# Nanobody edits against a CCA tRNA nucleotidyltransferase

The target was the CCA tRNA nucleotidyltransferase from Erysipelothrix sp.

Target sequence: MSLLLSYLTSIEEETYLVGGAVRNYLLGLEYQDIDIVTKMKPQQVIDSFKDLEIDTKGVTFGNVKIYFDERWISITTFRKDFYKHHNRYPYKVEFVDTLEEDLMRRDFRVNTICYHQNRGIVDLLDGQKDLDCMLLTTVQDSVQSVQEDPLRMFRALRFCCQYNFDLSHELLVAIRNHHKLIQTISLNLTNEEKRLMKQGKYFSEKRKQYPNLFKIIYI

Starting nanobody, numbered sequentially along the chain: QVQLQESGGGLVAAGGSLRLSCAASGNKFNRYMFGWYRQAPGKERELVASIPLFDSTNYADSVKGRFTISRDNAKNTVYLAMASLKPEDTAVYYCAAADVYDVGSSSYSEEEYDYWGQGTQVTVSS

The two are predicted to dock like this:
Amino acid sequence: MSLLLSYLTSIEEETYLVGGAVRNYLLGLEYQDIDIVTKMKPQQVIDSFKDLEIDTKGVTFGNVKIYFDERWISITTFRKDFYKHHNRYPYKVEFVDTLEEDLMRRDFRVNTICYHQNRGIVDLLDGQKDLDCMLLTTVQDSVQSVQEDPLRMFRALRFCCQYNFDLSHELLVAIRNHHKLIQTISLNLTNEEKRLMKQGKYFSEKRKQYPNLFKIIYI
Amino acid sequence: QVQLQESGGGLVAAGGSLRLSCAASGNKFNRYMFGWYRQAPGKERELVASIPLFDSTNYADSVKGRFTISRDNAKNTVYLAMASLKPEDTAVYYCAAADVYDVGSSSYSEEEYDYWGQGTQVTVSS
Repeated sequence: MSLLLSYLTSIEEETYLVGGAVRNYLLGLEYQDIDIVTKMKPQQVIDSFKDLEIDTKGVTFGNVKIYFDERWISITTFRKDFYKHHNRYPYKVEFVDTLEEDLMRRDFRVNTICYHQNRGIVDLLDGQKDLDCMLLTTVQDSVQSVQEDPLRMFRALRFCCQYNFDLSHELLVAIRNHHKLIQTISLNLTNEEKRLMKQGKYFSEKRKQYPNLFKIIYI
Repeated sequence: QVQLQESGGGLVAAGGSLRLSCAASGNKFNRYMFGWYRQAPGKERELVASIPLFDSTNYADSVKGRFTISRDNAKNTVYLAMASLKPEDTAVYYCAAADVYDVGSSSYSEEEYDYWGQGTQVTVSS
């Protein structure tokens, strides 16, 4: 991992480890998925790894996956997403120049804490504060966030069940008031989130803490 | 804020082994980078080993291949396994910690460590 991040950073300084790996590391938990975000454009990423197996299926969304050290590693170009009609998939992405712009598209502030090979922890959106309080807060306004991707309502409860987060008041209210948007999500996606919730260490506790939300979301 | 307490030092014959432990008390153990330093009589304190973010270990040249630093997040403990000990390893060994949010780099110098243990004596007889 450090060799890969060092290599990419030597090509493009604006390259960061992001998401669940950083969050879980700071929580003292195991992590499996490696997500790198970079200013490099997708073709530059592809050109940097011509001797490796590369998956370009997500290239139109800025994503390139490489097979390195016996795993697939996701490398995503800084981007901004545009949504229509509560569709969880953006109809358009634009590549952007700064990490902060890329972080604004993400779900929860605790998932925006980054690691840089030379700068250490980079926490532009103050996800540290939320992590210290075990609080789950959306990056954008919570109503906007769940309208952009209604699966985030399930993900919020899943994170509570897996990691013992509490929902911010704003997020709790947004889920309560907009729960009918779950009807726009495929059963495959919602069933997977429910499966992960039930496997969570804190499932029984969180079901008691948020009985009305589980009644309308989990069923 | 973290408090550090070393243990496991003592007298050992040359070629022997010791394992030092550094118990950390306080909140948020996972947010600290840790290192082991040592100070021999009449010498300046020097880095022995460090374990920064994401478990990238770093060692002084004089101990590479003989010493291993590790951490156990479940026990809030940092270890220094020392093998093939030499008389020149005789020193007081200190555990040190730095909050990852208080340092501006992924590598760290002695000045960035704000928290130190009392030290434990290791003496290697010839």

All structures and binding outcomes described here were computed, and none was measured experimentally.

## P52Q

The P52Q edit in CDR2 was predicted to be helpful and was carried forward. Binder Pro52 had only grazed target Tyr25, and Gln52 did the same. Elsewhere, binder Ser105 gained a backbone-to-backbone hydrogen bond with target Arg119. Removing the rigid proline may have let the loops settle differently, but the contacts at position 52 did not explain the gain.

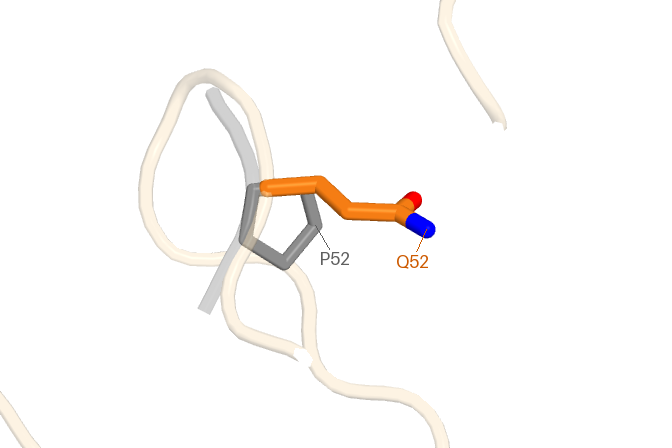
Close-up of P52Q, with no target residue near enough to draw; close-ups show the old side chain in gray, the new one in orange and target residues in blue. Each close-up shows one of several predicted models, with close polar atoms joined by dashes; the discussion ignores those that don't recur across predictions.

## R31M and S106D

Computed binding went down sharply with R31M in CDR1 and S106D in CDR3, and neither edit was kept. Binder Arg31 had formed a salt bridge with target Asp132, while binder Ser106 had rested against target Tyr115 and hydrogen-bonded to the backbones of Gln117 and Asn118. The variant could not be placed reliably on the target. Methionine cannot form a salt bridge and aspartate adds a negative charge, so either edit could have contributed.

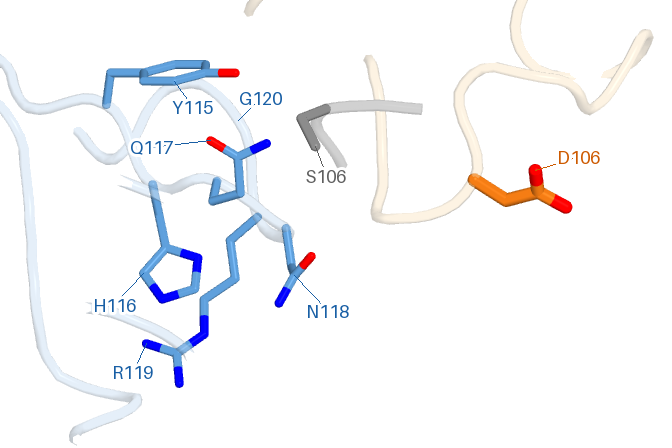
S106D, with the variant overlaid on the earlier design's pose, beside target Tyr115, Gln117, Asn118 and Arg119.

## Y101F

The modelled interface improved with Y101F in CDR3, and this variant became the best design so far. Binder Tyr101 had lain against target Ile121 and Gln128. Phe101 kept those contacts and also reached target Leu26, Ile113 and Asp123, while binder Arg31 gained contact with target Gln128. A hydroxyl is costly to bury without a partner, so its removal probably let the ring settle among the target's nonpolar side chains.

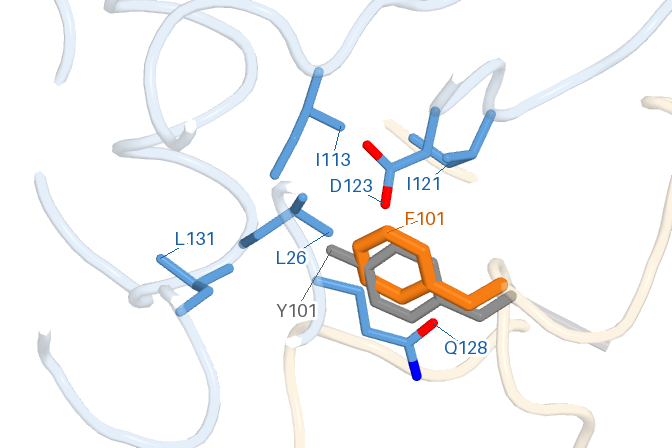
Y101F among target Leu26, Ile113, Ile121, Asp123, Gln128 and Leu131.

## L53S and F54L

The CDR2 edits L53S and F54L gave a far poorer predicted binder and were discarded. Binder Leu53 had contacted target Tyr25, Tyr115 and Ile121. Binder Phe54 had nestled among target Met1, Leu17, Ala21, Val22, Tyr25, Tyr31 and Tyr115, with its backbone hydrogen-bonded to Tyr25. No dependable binding arrangement emerged for the variant. Shrinking both side chains probably left this hydrophobic surface poorly covered, although their separate effects were not resolved.

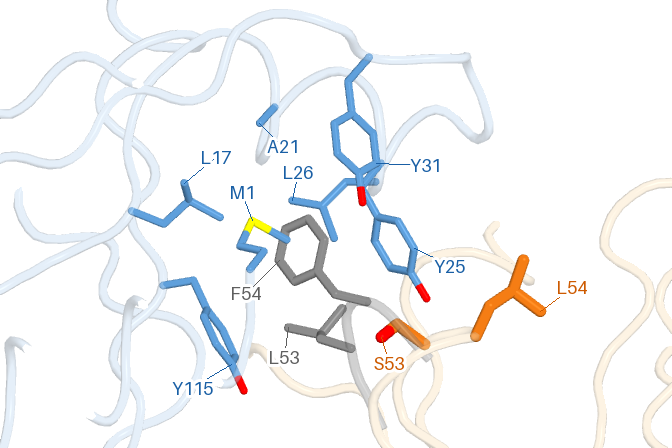
F54L and L53S, with the variant overlaid on the earlier design's pose, near target Leu17, Tyr25, Tyr31 and Tyr115.

## S56N and S105G

The pairing of S56N in CDR2 with S105G in CDR3 was favored by the calculation, and both edits were retained. Binder Ser56 had made no stable contact, whereas Asn56 hydrogen-bonded to target Tyr115 and Gln117, including the Gln117 backbone. Binder Gly105 preserved the backbone bond that serine had made with target Arg119.

Binder Asn30 also gained contact with target Tyr25 and a hydrogen bond to its backbone, while binder Ser106 lost its packing against target Asn118. The longer reach of the Asn56 amide was a plausible source of the gain, but neither edit was tested alone.

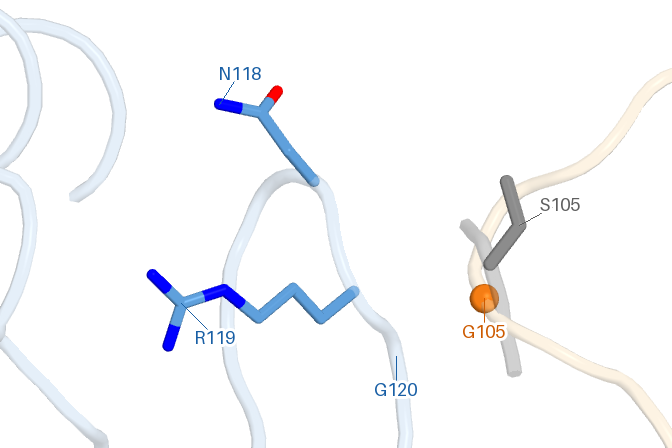
S105G beside target Asn118, Arg119 and Gly120.

## N30G and F101L

With N30G in CDR1 and F101L in CDR3, the modelled interface deteriorated greatly, so the best design so far was unchanged. Binder Asn30 had lain against target Tyr25 and Gly28 and bonded to the Tyr25 backbone, but glycine only brushed these residues. Binder Leu101 still met target Ile121 and Gln128 but lacked the ring's contacts with Leu26, Ile113 and Asp123.

The losses extended to CDR2, where binder Leu53 parted from target Ile121 and binder Asn56 lost its bonds to target Tyr115 and the Gln117 backbone. Together, the smaller residues appeared to loosen the wider interface.

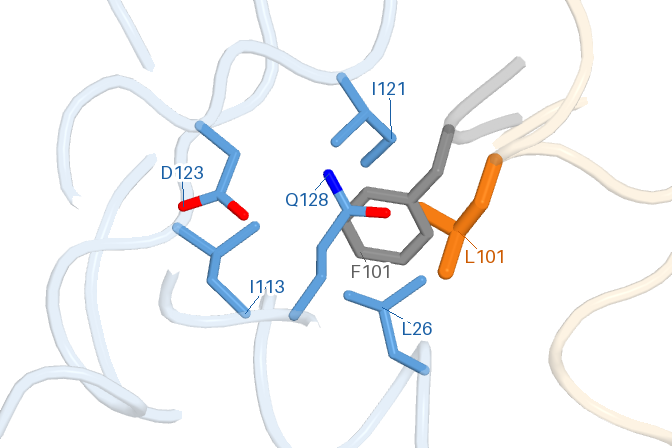
F101L with target Leu26, Ile113, Ile121, Asp123 and Gln128.

## S106R and S107G

The CDR3 edits S106R and S107G left computed binding about the same and were not adopted. Binder Ser106 had shared a backbone hydrogen bond with target Asn118, whereas Arg106 had no persistent partner. Position 107 made no lasting contact as either serine or glycine. This stretch of the loop therefore seemed to contribute little.

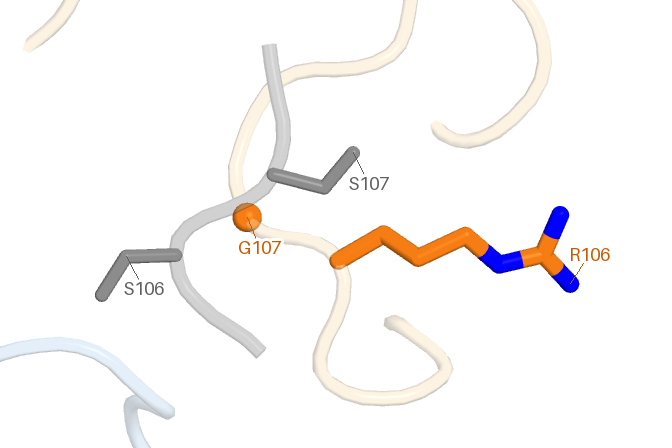
S106R and S107G, with the old binder overlaid on the new pose and no target residue near enough to draw.

## R31K

The R31K edit in CDR1 was predicted to be harmful, and arginine was retained. Binder Arg31 had formed a salt bridge with target Asp132, but Lys31 lost it and only skimmed target Leu26. Positive charge alone was evidently insufficient. Arginine's longer reach and broad guanidinium group probably suited the position of this helical aspartate.

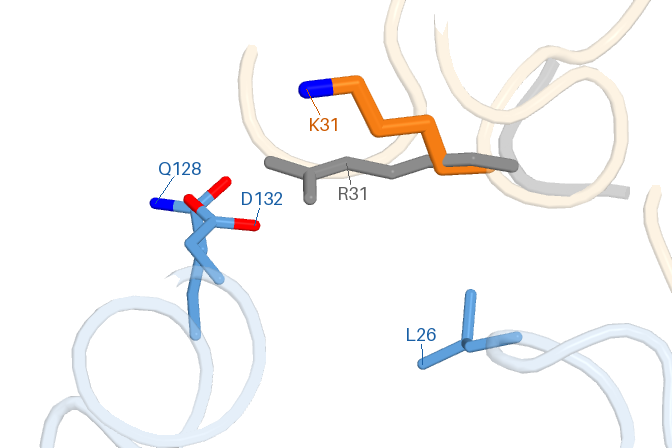
R31K with target Leu26, Gln128 and Asp132.

## M33V and L53P

Combining M33V in CDR1 with L53P in CDR2 made little difference to computed binding, and neither edit was carried forward. Binder position 33 had no stable target contact before or after. Binder Pro53 kept leucine's contacts with target Tyr25 and Tyr115 but not with Ile121. The backbone of binder Phe54 lost its hydrogen bond to target Tyr25, while binder Arg31 gained contact with target Leu26. The nonpolar proline ring may have preserved enough of the packing.

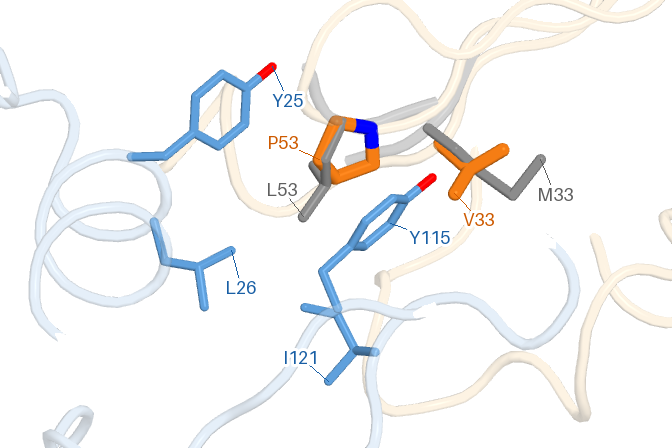
L53P and M33V, shown with target Tyr25, Leu26, Tyr115 and Ile121.

## L53P

On its own, L53P was predicted to be harmless, but it offered no gain and was not kept. Proline again touched target Tyr25 and Tyr115 while giving up Ile121, and binder Phe54 again lost its backbone bond to target Tyr25. This time the Pro53 backbone bonded to target Tyr115, and binder Asn30 reached target Leu26. The lost contacts were apparently dispensable or offset by the new ones.

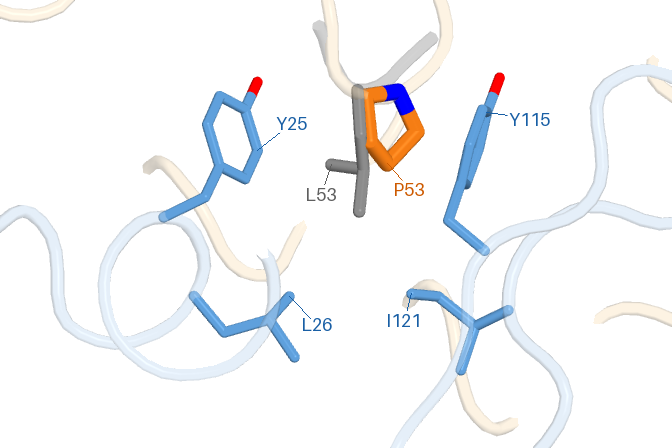
L53P beside target Tyr25, Leu26, Tyr115 and Ile121.

## F54L and G104N

The variant carrying F54L in CDR2 and G104N in CDR3 was strongly disfavored by the calculation and was dropped. Binder Leu54 kept the backbone bond to target Tyr25 and the packing against Tyr25 and Tyr115, but no longer reached Met1, Leu17, Ala21, Val22 or Tyr31. Binder Gly104 had lightly touched target Arg119, and Asn104 found no steady partner.

Binder Leu53 lost contact with target Tyr25, binder Asn30 shifted from target Tyr25 to Leu27, and binder Lys28 gained packing against target Asp132. An underfilled pocket at position 54 was the likely cause of the decline, although G104N could not be excluded.

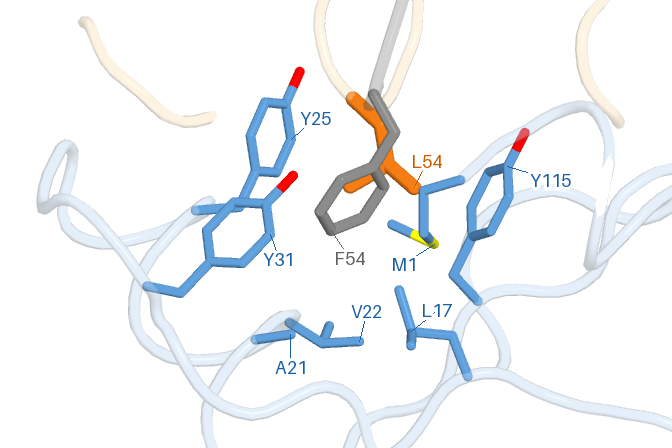
F54L among target Met1, Leu17, Ala21, Val22, Tyr25, Tyr31 and Tyr115.

## K28G

Computed binding held roughly level after K28G in CDR1, and the best design so far kept its lysine. Binder Lys28 had formed a salt bridge with target Asp132, whereas Gly28 made no stable contact. Binder Ser106 gained a hydrogen bond to the backbone of target Asn118. Comparison with R31K suggested that binder Arg31 was the more important partner for target Asp132.

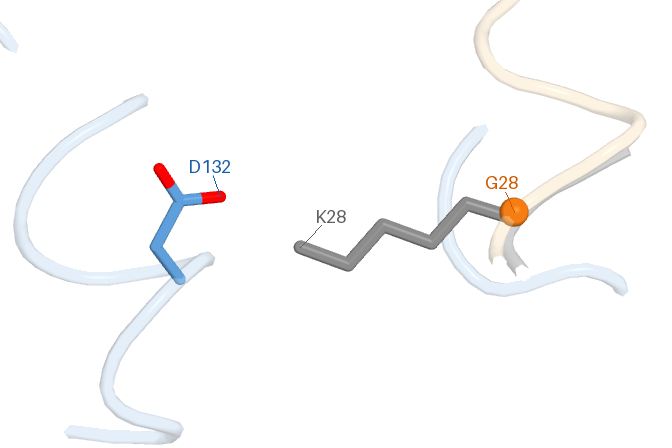
K28G beside target Asp132.

## N30I and R31F

The CDR1 edits N30I and R31F were predicted to be very harmful and were rejected. Binder Asn30 had contacted target Tyr25 and Gly28 and bonded to the Tyr25 backbone, and binder Arg31 had paired with target Asp132. The variant's placement was too uncertain to assign new contacts. Neither hydrophobic side chain could supply those polar interactions, which may account for the joint effect.

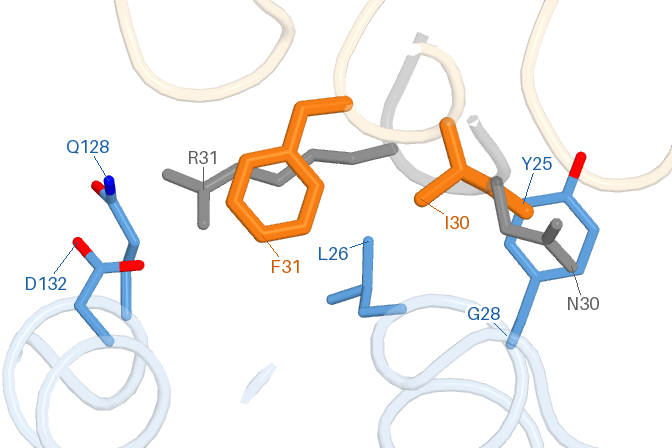
N30I and R31F with target Tyr25, Leu26, Gly28, Gln128 and Asp132.

## F54V and S106Q

Introducing F54V in CDR2 and S106Q in CDR3 produced a poorer predicted binder, which was set aside. Where binder Phe54 had filled a hydrophobic pocket, Val54 made only glancing contact with target Tyr25. Binder Gln106 retained serine's backbone bond to target Asn118.

Binder Leu53 lost contact with target Ile121, while binder Arg31 and Asp55 gained contacts with target Leu26 and Ser2, respectively. Loss of the aromatic ring was the likelier explanation, though the edits were not separated.

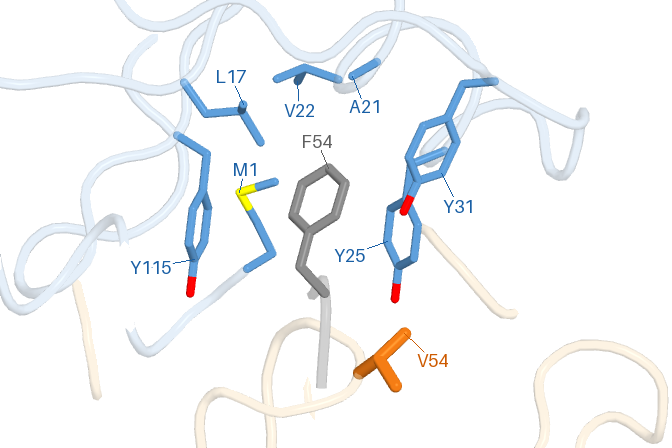
F54V among target Met1, Leu17, Ala21, Val22, Tyr25, Tyr31 and Tyr115.

## S106R

The single CDR3 edit S106R was essentially neutral in the calculation and was not adopted. Binder Arg106 kept serine's backbone bond with target Asn118 and also leaned against that residue, while binder Asn30 gained contact with target Leu26. A bond between backbones needs no particular side chain, which may explain why a much larger residue was tolerated.

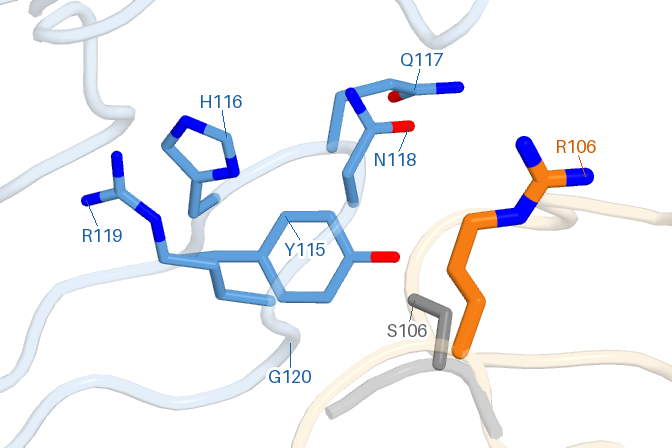
S106R beside target Tyr115, Gln117, Asn118 and Arg119.

## L53I and D99N

Computed binding went up with L53I in CDR2 and D99N in CDR3, and both edits were kept. Binder Ile53 contacted target Tyr25, Tyr115 and Ile121, as leucine had. Binder Asp99 had lacked a stable contact, and Asn99 just reached target Gln128. Binder Arg31 gained packing against target Leu26 and a hydrogen bond to its backbone. Isoleucine's different branching or the removal of a negative charge may have helped, but the contacts did not distinguish between them.

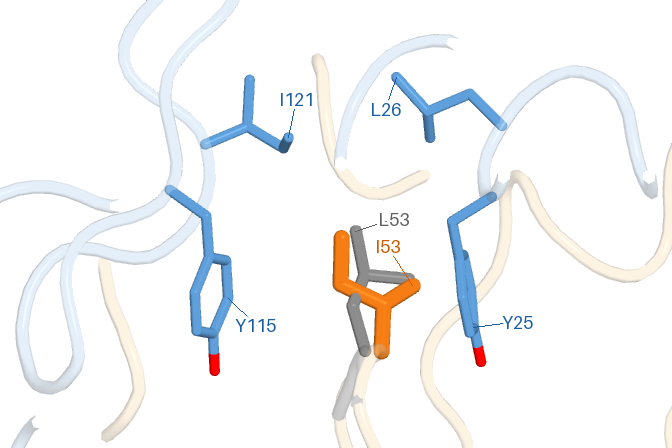
L53I beside target Tyr25, Leu26, Tyr115 and Ile121.

## Final design

The best design overall carried P52Q, L53I, S56N, D99N, Y101F and S105G. It was a far better predicted binder than the starting nanobody, and its interface was modelled with confidence.

Final sequence: QVQLQESGGGLVAAGGSLRLSCAASGNKFNRYMFGWYRQAPGKERELVASIQIFDNTNYADSVKGRFTISRDNAKNTVYLAMASLKPEDTAVYYCAAANVFDVGGSSYSEEEYDYWGQGTQVTVSS

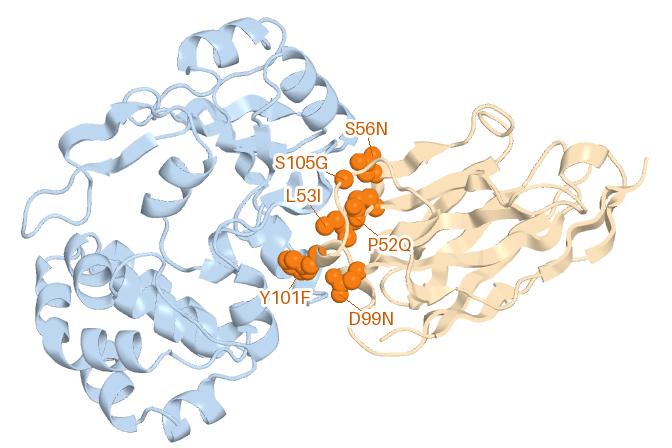
The whole final complex, with the target in pale blue, the binder in pale orange and side chains that differ from the start as orange spheres.

## What the predictions favored

The predictions favored phenylalanine at binder positions 54 and 101. Phe54 filled the pocket lined by target Leu17, Ala21, Val22, Tyr25, Tyr31 and Tyr115, and Phe101 covered the patch around target Leu26, Ile113 and Ile121, where it outperformed tyrosine. Between these sites, binder position 53 accommodated nonpolar leucine, proline or isoleucine.

Around this core, the favored design used binder Arg31 to pair with target Asp132, binder Asn30 to bond to the target Tyr25 backbone, and binder Asn56 to bond to target Tyr115 and Gln117. Glutamine was preferred to proline at binder position 52, while positions 28, 33, 106 and 107 tolerated glycine, valine, arginine and glycine, respectively.

The calculations argued against replacing binder Arg31, even with lysine. They also argued against shrinking either phenylalanine, removing Asn30, or introducing Ser53, Asn104 or Asp106 into the binder, although that evidence came only from paired edits.